Client: What is the target, and where does the binder sit?

Consultant: The target is a bacterial protein with a HicB-like antitoxin domain. The site spans several strands, a helix and neighboring loops, which a 94-residue minibinder meets with its first and third helices.

Client: Here is the target sequence: MHYRAVIKRTDDWWIGWLVDLPGVNAQERTREELLESLREGARDMLETEVPFEPGFEMEKVEVPEPEWVFK

And the starting binder: SEKEKIKKQLKKNKKHHENQKRAAEMALEKAEKFDDEISKEIKEMAEELLKAWSEVFENFPGDEEEAKKAFINLYILYRIYEPYLMSYIFFYPN

A model of the two together, with the target as the first chain:
């Protein structure tokens, strides 16, 4: 899976977030550490159990990779 | 138990949770400089997220059902508030 990150440098920090996956952001000293932190945050959010109530249904939906993944 | 599973997740993912707290603090700090309606809404979101964070990491309930509610609520707020906080940090003009 691919998620788009918006990142920037501010003073001594690289900060960023995943615009395609709500709830994932990070601050790190280097760009590479930031990208790694975003990967870890994405894994944590995707692996965390979704709230579920009796009467709710949950299904997996598969979506083809958008073209920007291949550019 | 469910509470023990939550404690393991919190420990495993501690850095992720600290990043969420820091993002809320950054948004709050920026929003405190302004008194327009957008900034007021951001302050409220950040404060609510920080309160939910504290309930999990500083005042974790002893009761198993209350602990589960606190954990679920925190992740709900991560999903719904975090994009607004980060959009504000990145794009809101000074």

How are the candidates judged?

Consultant: Each is compared with the baseline, the best design so far. All structures and binding outcomes here are predicted, not measured.

Client: What does F90I do in helix 3?

Consultant: It is predicted to impair binding. Binder Phe90 lies against target Val6, Ile7, Lys8, Ile15, Gly16 and Trp17, and with isoleucine no reliable complex emerges. A smaller, branched side chain probably cannot cover that broad strand surface.

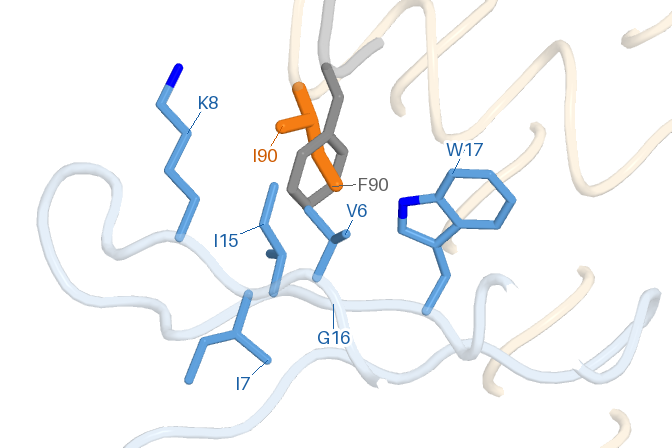
F90I, with the old side chain gray, the new one orange and target residues blue, including Val6, Ile15 and Trp17. Each close-up shows one of several predicted models, with close polar atoms joined by dashes; the description keeps to bonds found in a majority of the models.

Client: And P83I, in the same helix?

Consultant: The calculation disfavors it. Binder Pro83 rests on Pro22 in a target loop, whereas the isoleucine candidate cannot be placed with confidence. Proline's compact ring or its effect on helix shape may matter.

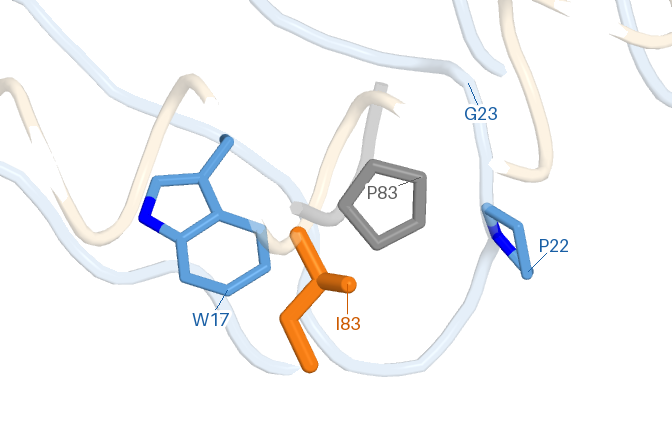
P83I beside target Trp17, Pro22 and Gly23.

Client: What about its neighbor, with E82Y?

Consultant: This candidate is predicted to bind more weakly. Binder Glu82 hydrogen-bonds to target Asn25 and the backbone of Gly23. Tyrosine leaves the binding arrangement uncertain, perhaps because its ring is too bulky so near the target backbone.

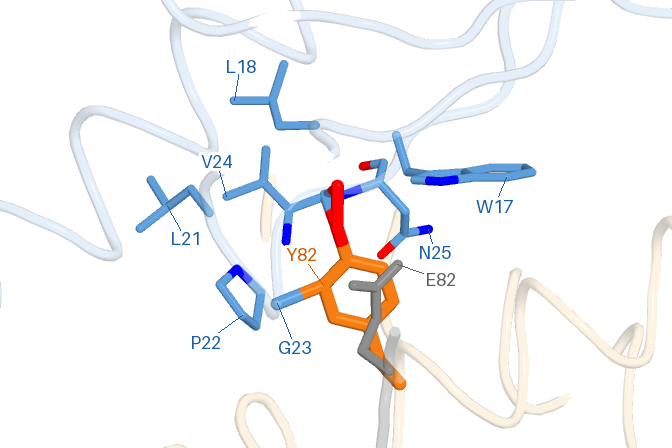
E82Y with target Trp17, Gly23, Val24 and Asn25.

Client: How does K5Q + Y75F + I89A fare?

Consultant: It is disfavored by the calculation, with no dependable pose. In the baseline, binder Tyr75 packs against target Met45 and Thr48, while Lys5 only grazes target Glu49, and Ile89 target Lys8 and Ile15. Losing the tyrosine hydroxyl could matter, but no substitution is isolated here.

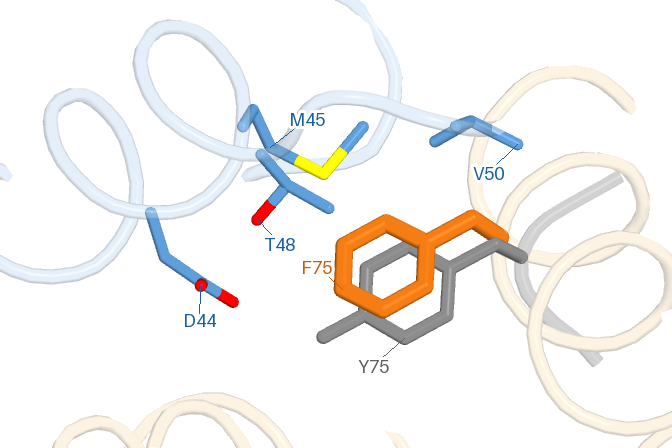
Y75F among target Asp44, Met45, Thr48 and Val50.

Client: What happens with the polar substitution P83N?

Consultant: It is predicted to impair binding. Asparagine offers hydrogen bonding in place of proline's contact with target Pro22, but no convincing complex results. Polarity seems no substitute for the ring.

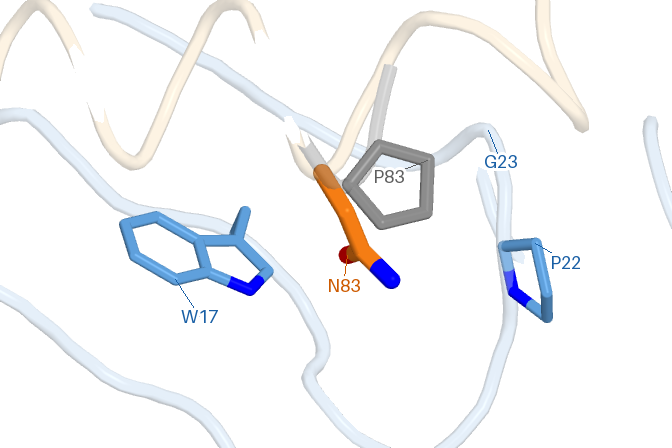
P83N near target Trp17, Pro22 and Gly23.

Client: And P83V?

Consultant: The valine candidate is predicted to bind more weakly. Although nonpolar and close to proline in size, valine gives no settled pose. That suggests the position needs more than a small hydrophobic group facing target Pro22.

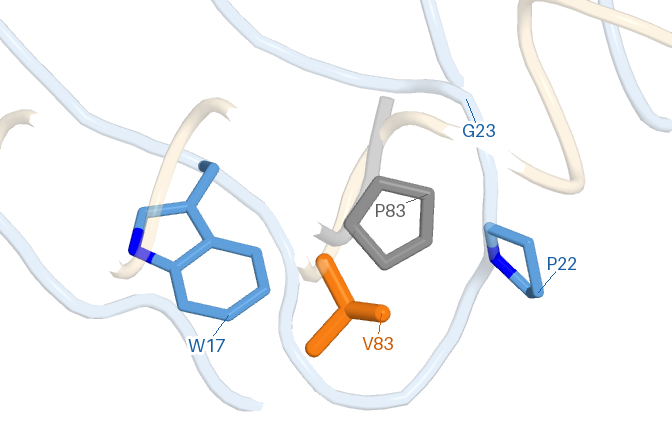
P83V opposite target Trp17, Pro22 and Gly23.

Client: What does M86W do, a turn further along helix 3?

Consultant: Predicted binding is about the same, so methionine stays. Binder Met86 touches target Trp17 and Asn25, and tryptophan adds Ile15 and Gly16. Binder Gln9, Asn13 and His16 also gain hydrogen bonds to target Asp44. However, binder Arg22 loses its packing against target Gln27, as does Phe90 against target Val6 and Ile7, so gains and losses may cancel.

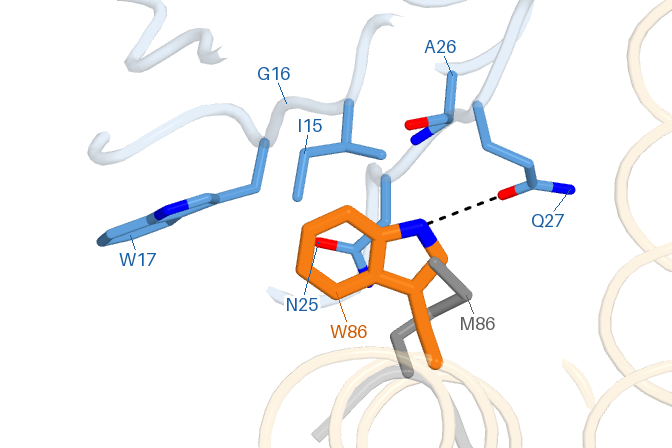
M86W, with the old binder laid onto the new pose, near target Ile15, Gly16, Trp17 and Asn25.

Client: How about P83Y?

Consultant: It is disfavored by the calculation. An aromatic ring could in principle stack on target Pro22, where the binder's proline sits, but no trustworthy arrangement appears.

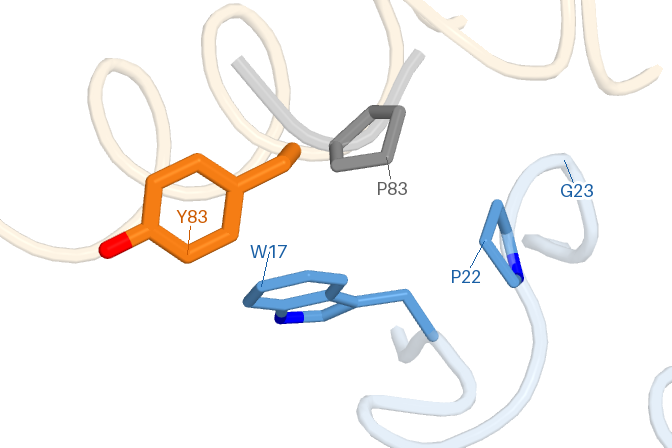
P83Y alongside target Trp17, Pro22 and Gly23.

Client: And M86N?

Consultant: It leaves predicted binding essentially unchanged and is not kept. Asparagine still touches target Trp17 and Asn25. The same three hydrogen bonds to target Asp44 appear, while binder Glu82 loses its bond to target Asn25. Position 86 seems tolerant of both size and polarity.

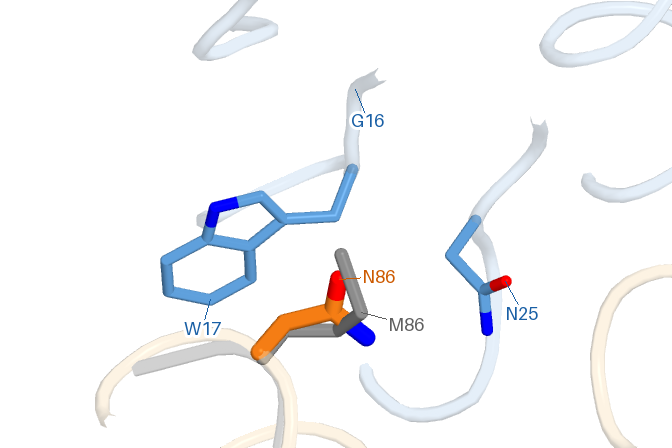
M86N with target Gly16, Trp17 and Asn25.

Client: What about P83W?

Consultant: It is predicted to impair binding, and nothing credible replaces the contact with target Pro22. With small, polar and aromatic replacements all disfavored, proline's influence on the binder backbone is a plausible explanation.

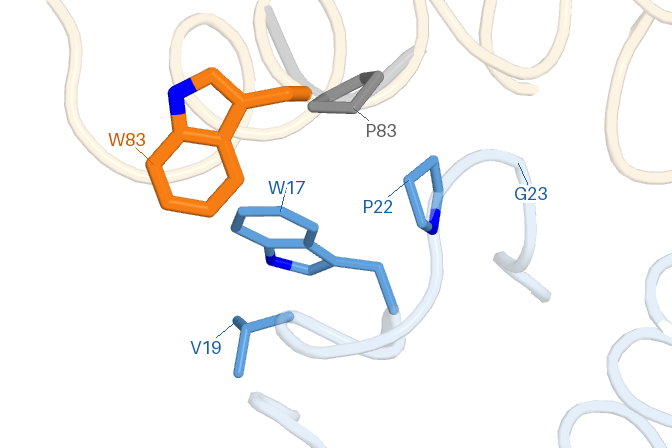
P83W near target Trp17, Val19, Pro22 and Gly23.

Client: In helix 1, what does R22S do?

Consultant: That candidate is predicted to bind more weakly. Binder Arg22 lies along target Gln27 and hydrogen-bonds to it, whereas with serine the binder's placement is unresolved. Serine is probably too short to reach that strand.

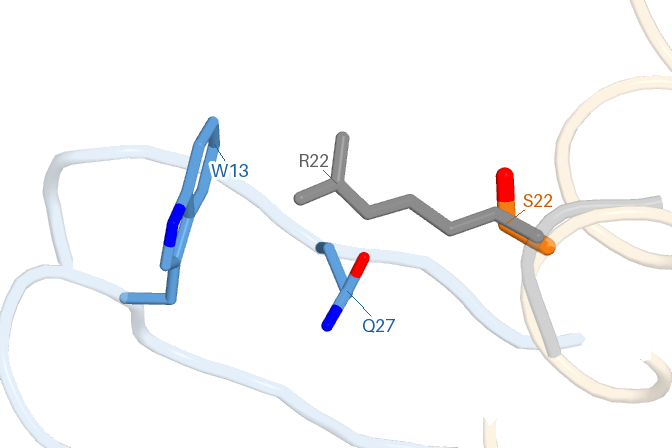
R22S, laid onto the earlier design's pose, with target Trp13 and Gln27.

Client: How does E2S + K5F + F90Y come out?

Consultant: The calculation disfavors it and finds no reliable complex. In the baseline, binder Glu2 has no steady partner and Lys5 only brushes target Glu49. Adding a hydroxyl to the closely packed Phe90 is a natural suspect, but the three effects cannot be separated.

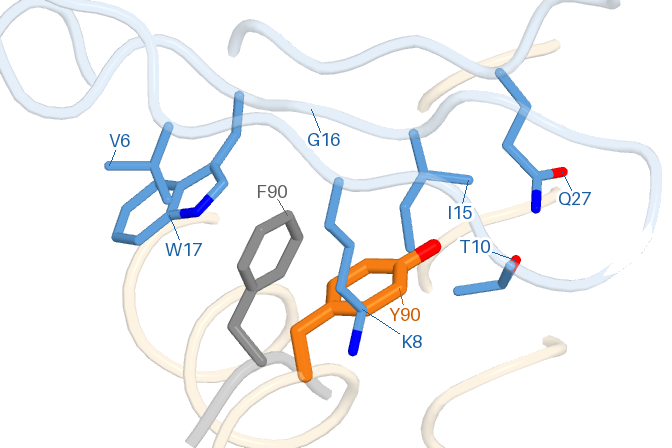
F90Y, laid onto the earlier design's pose, by target Val6, Lys8, Ile15 and Trp17.

Client: And K15Y, in helix 1?

Consultant: It makes little predicted difference, so the starting design remains the baseline. Binder Lys15 forms a salt bridge with target Glu28, which tyrosine exchanges for a hydrogen bond and packing. Binder Asn13, Asn19 and Gln20 gain hydrogen bonds to target Asp44, Ser37 and Asn25, respectively. These may just offset the lost charge pair.

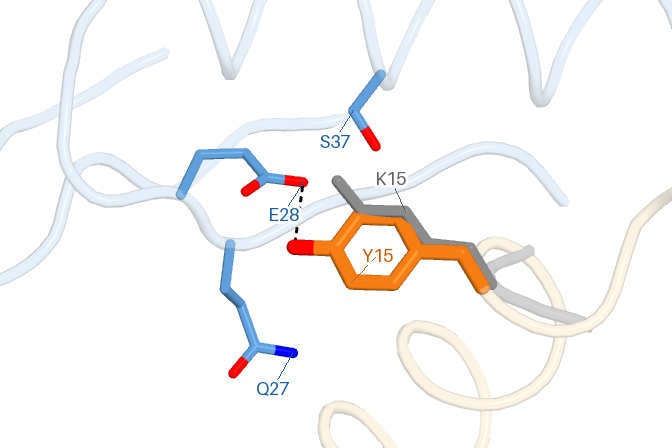
K15Y facing target Gln27, Glu28 and Ser37.

Client: What does K3I do, near the binder's N-terminus?

Consultant: It is predicted to improve binding and joins the baseline. Neither lysine nor isoleucine touches the target steadily. Binder Gln9, Asn13 and His16 gain hydrogen bonds to target Asp44, but those also appear in the position 86 candidates without benefit, so the contacts do not explain this result.

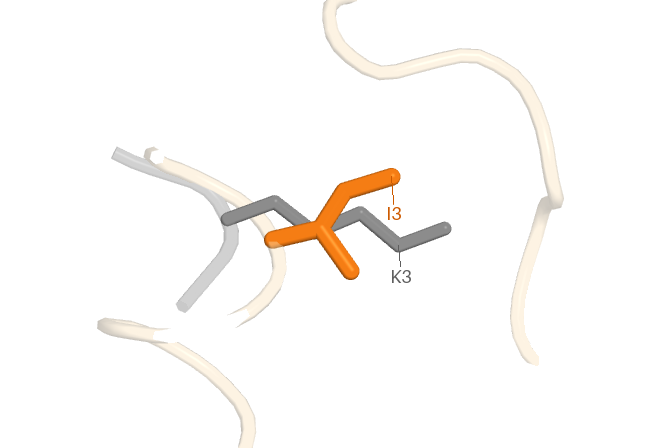
K3I, with no target residue close enough to be drawn.

Client: What about N19H, further along helix 1?

Consultant: This candidate is predicted to bind far more tightly and becomes the baseline. Binder Asn19 touches target Ala26 and makes a backbone hydrogen bond to Gln27. Histidine keeps both, extends the packing to target Gln27 and Glu28, and adds hydrogen bonds to both side chains and the Gln27 backbone. Its flat ring, able to donate and accept hydrogen bonds, seems well matched to this polar strand.

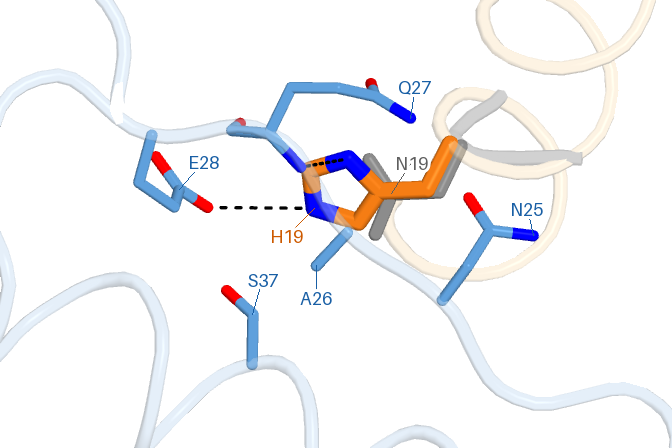
N19H against target Ala26, Gln27, Glu28 and Ser37.

Client: And H19D at that position?

Consultant: It is predicted to impair binding, so His19 stays. Aspartate retains the packing against target Ala26 but loses histidine's hydrogen bonds, and its negative charge near target Glu28 is probably repelled. Binder Lys15 also loses a hydrogen bond to target Ser37.

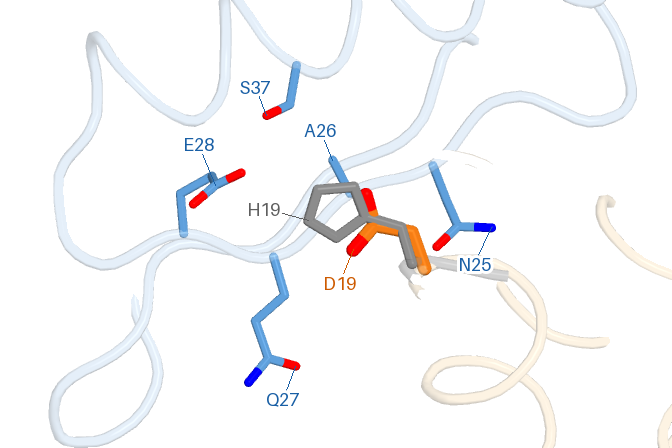
H19D beside target Ala26, Gln27, Glu28 and Ser37.

Client: How does A23G + I72S + E82T fare?

Consultant: It is favored by the calculation, and all three substitutions carry forward. In helix 1, binder Gly23, like the alanine before it, only skims target Asn25 and Gln27. In helix 3, Ile72 packs against target Pro51, whereas serine just grazes Val50 and Pro51. Binder Thr82 still touches target Gly23 but lacks glutamate's hydrogen bonds.

Nearby, binder His16 and Gln20 give up their bonds to the target Gly23 backbone. His16 now packs against target Val24, and Gln20 bonds to the backbone and side chain of target Asn25. Binder Pro83 leaves target Pro22, hinting that this contact is not why proline matters. Smaller side chains may let the interface resettle, but no single substitution can take the credit.

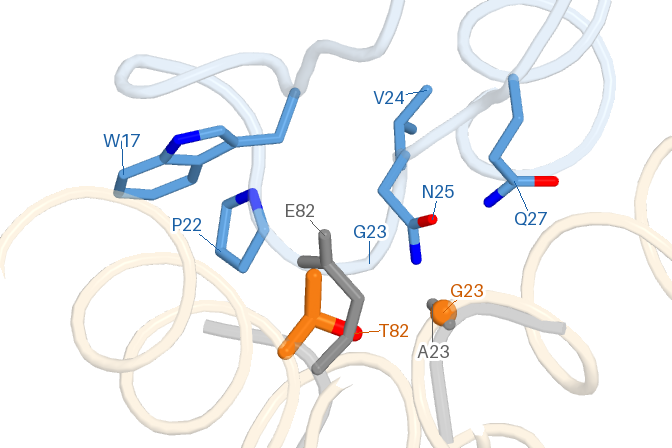
E82T and A23G with target Pro22, Gly23, Val24, Asn25 and Gln27.

Client: Which design is best overall?

Consultant: The one carrying K3I + N19H + A23G + I72S + E82T, which has a confidently modelled interface and is predicted to bind far more tightly than the start. Its sequence is: SEIEKIKKQLKKNKKHHEHQKRGAEMALEKAEKFDDEISKEIKEMAEELLKAWSEVFENFPGDEEEAKKAFSNLYILYRIYTPYLMSYIFFYPN

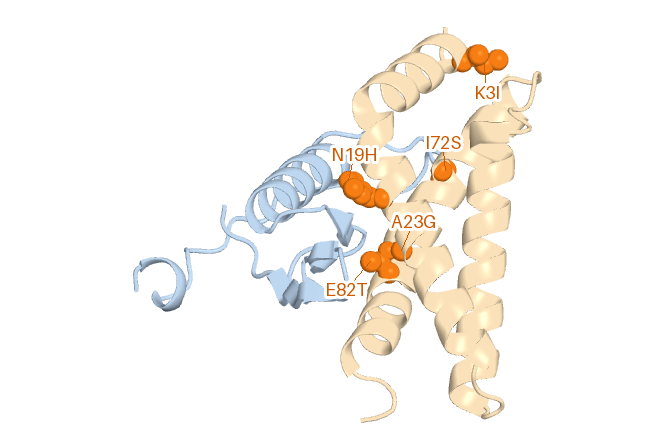
The whole final complex, with the target pale blue, the binder pale orange and side chains that differ from the start as orange spheres.

Client: So what does this target want from a binder?

Consultant: On helix 1, the predictions favor polar side chains that reach the target's strand. Foremost is His19, which in the final model hydrogen-bonds to target Gln27, Glu28 and Ser37, supported by Gln20 at target Asn25 and a long Arg22 at target Gln27. Binder Lys12 and Lys15 pair with target Glu47 and Glu28, though tyrosine serves about equally at 15.

On helix 3, they favor phenylalanine at 90 over the patch around target Ile15 and Trp17, and proline at 83, while 86 accepts varied side chains. Binder Tyr75, Tyr78 and Arg79 join His16 around target Met45, though none is tested alone. Ile3 is favored for unclear reasons, and binder Gly23, Ser72 and Thr82 only as a set.

The predictions argue against a negative charge at binder position 19, a short side chain at 22, a bulky ring at 82, replacing Pro83, or giving up the aromatic ring at 90.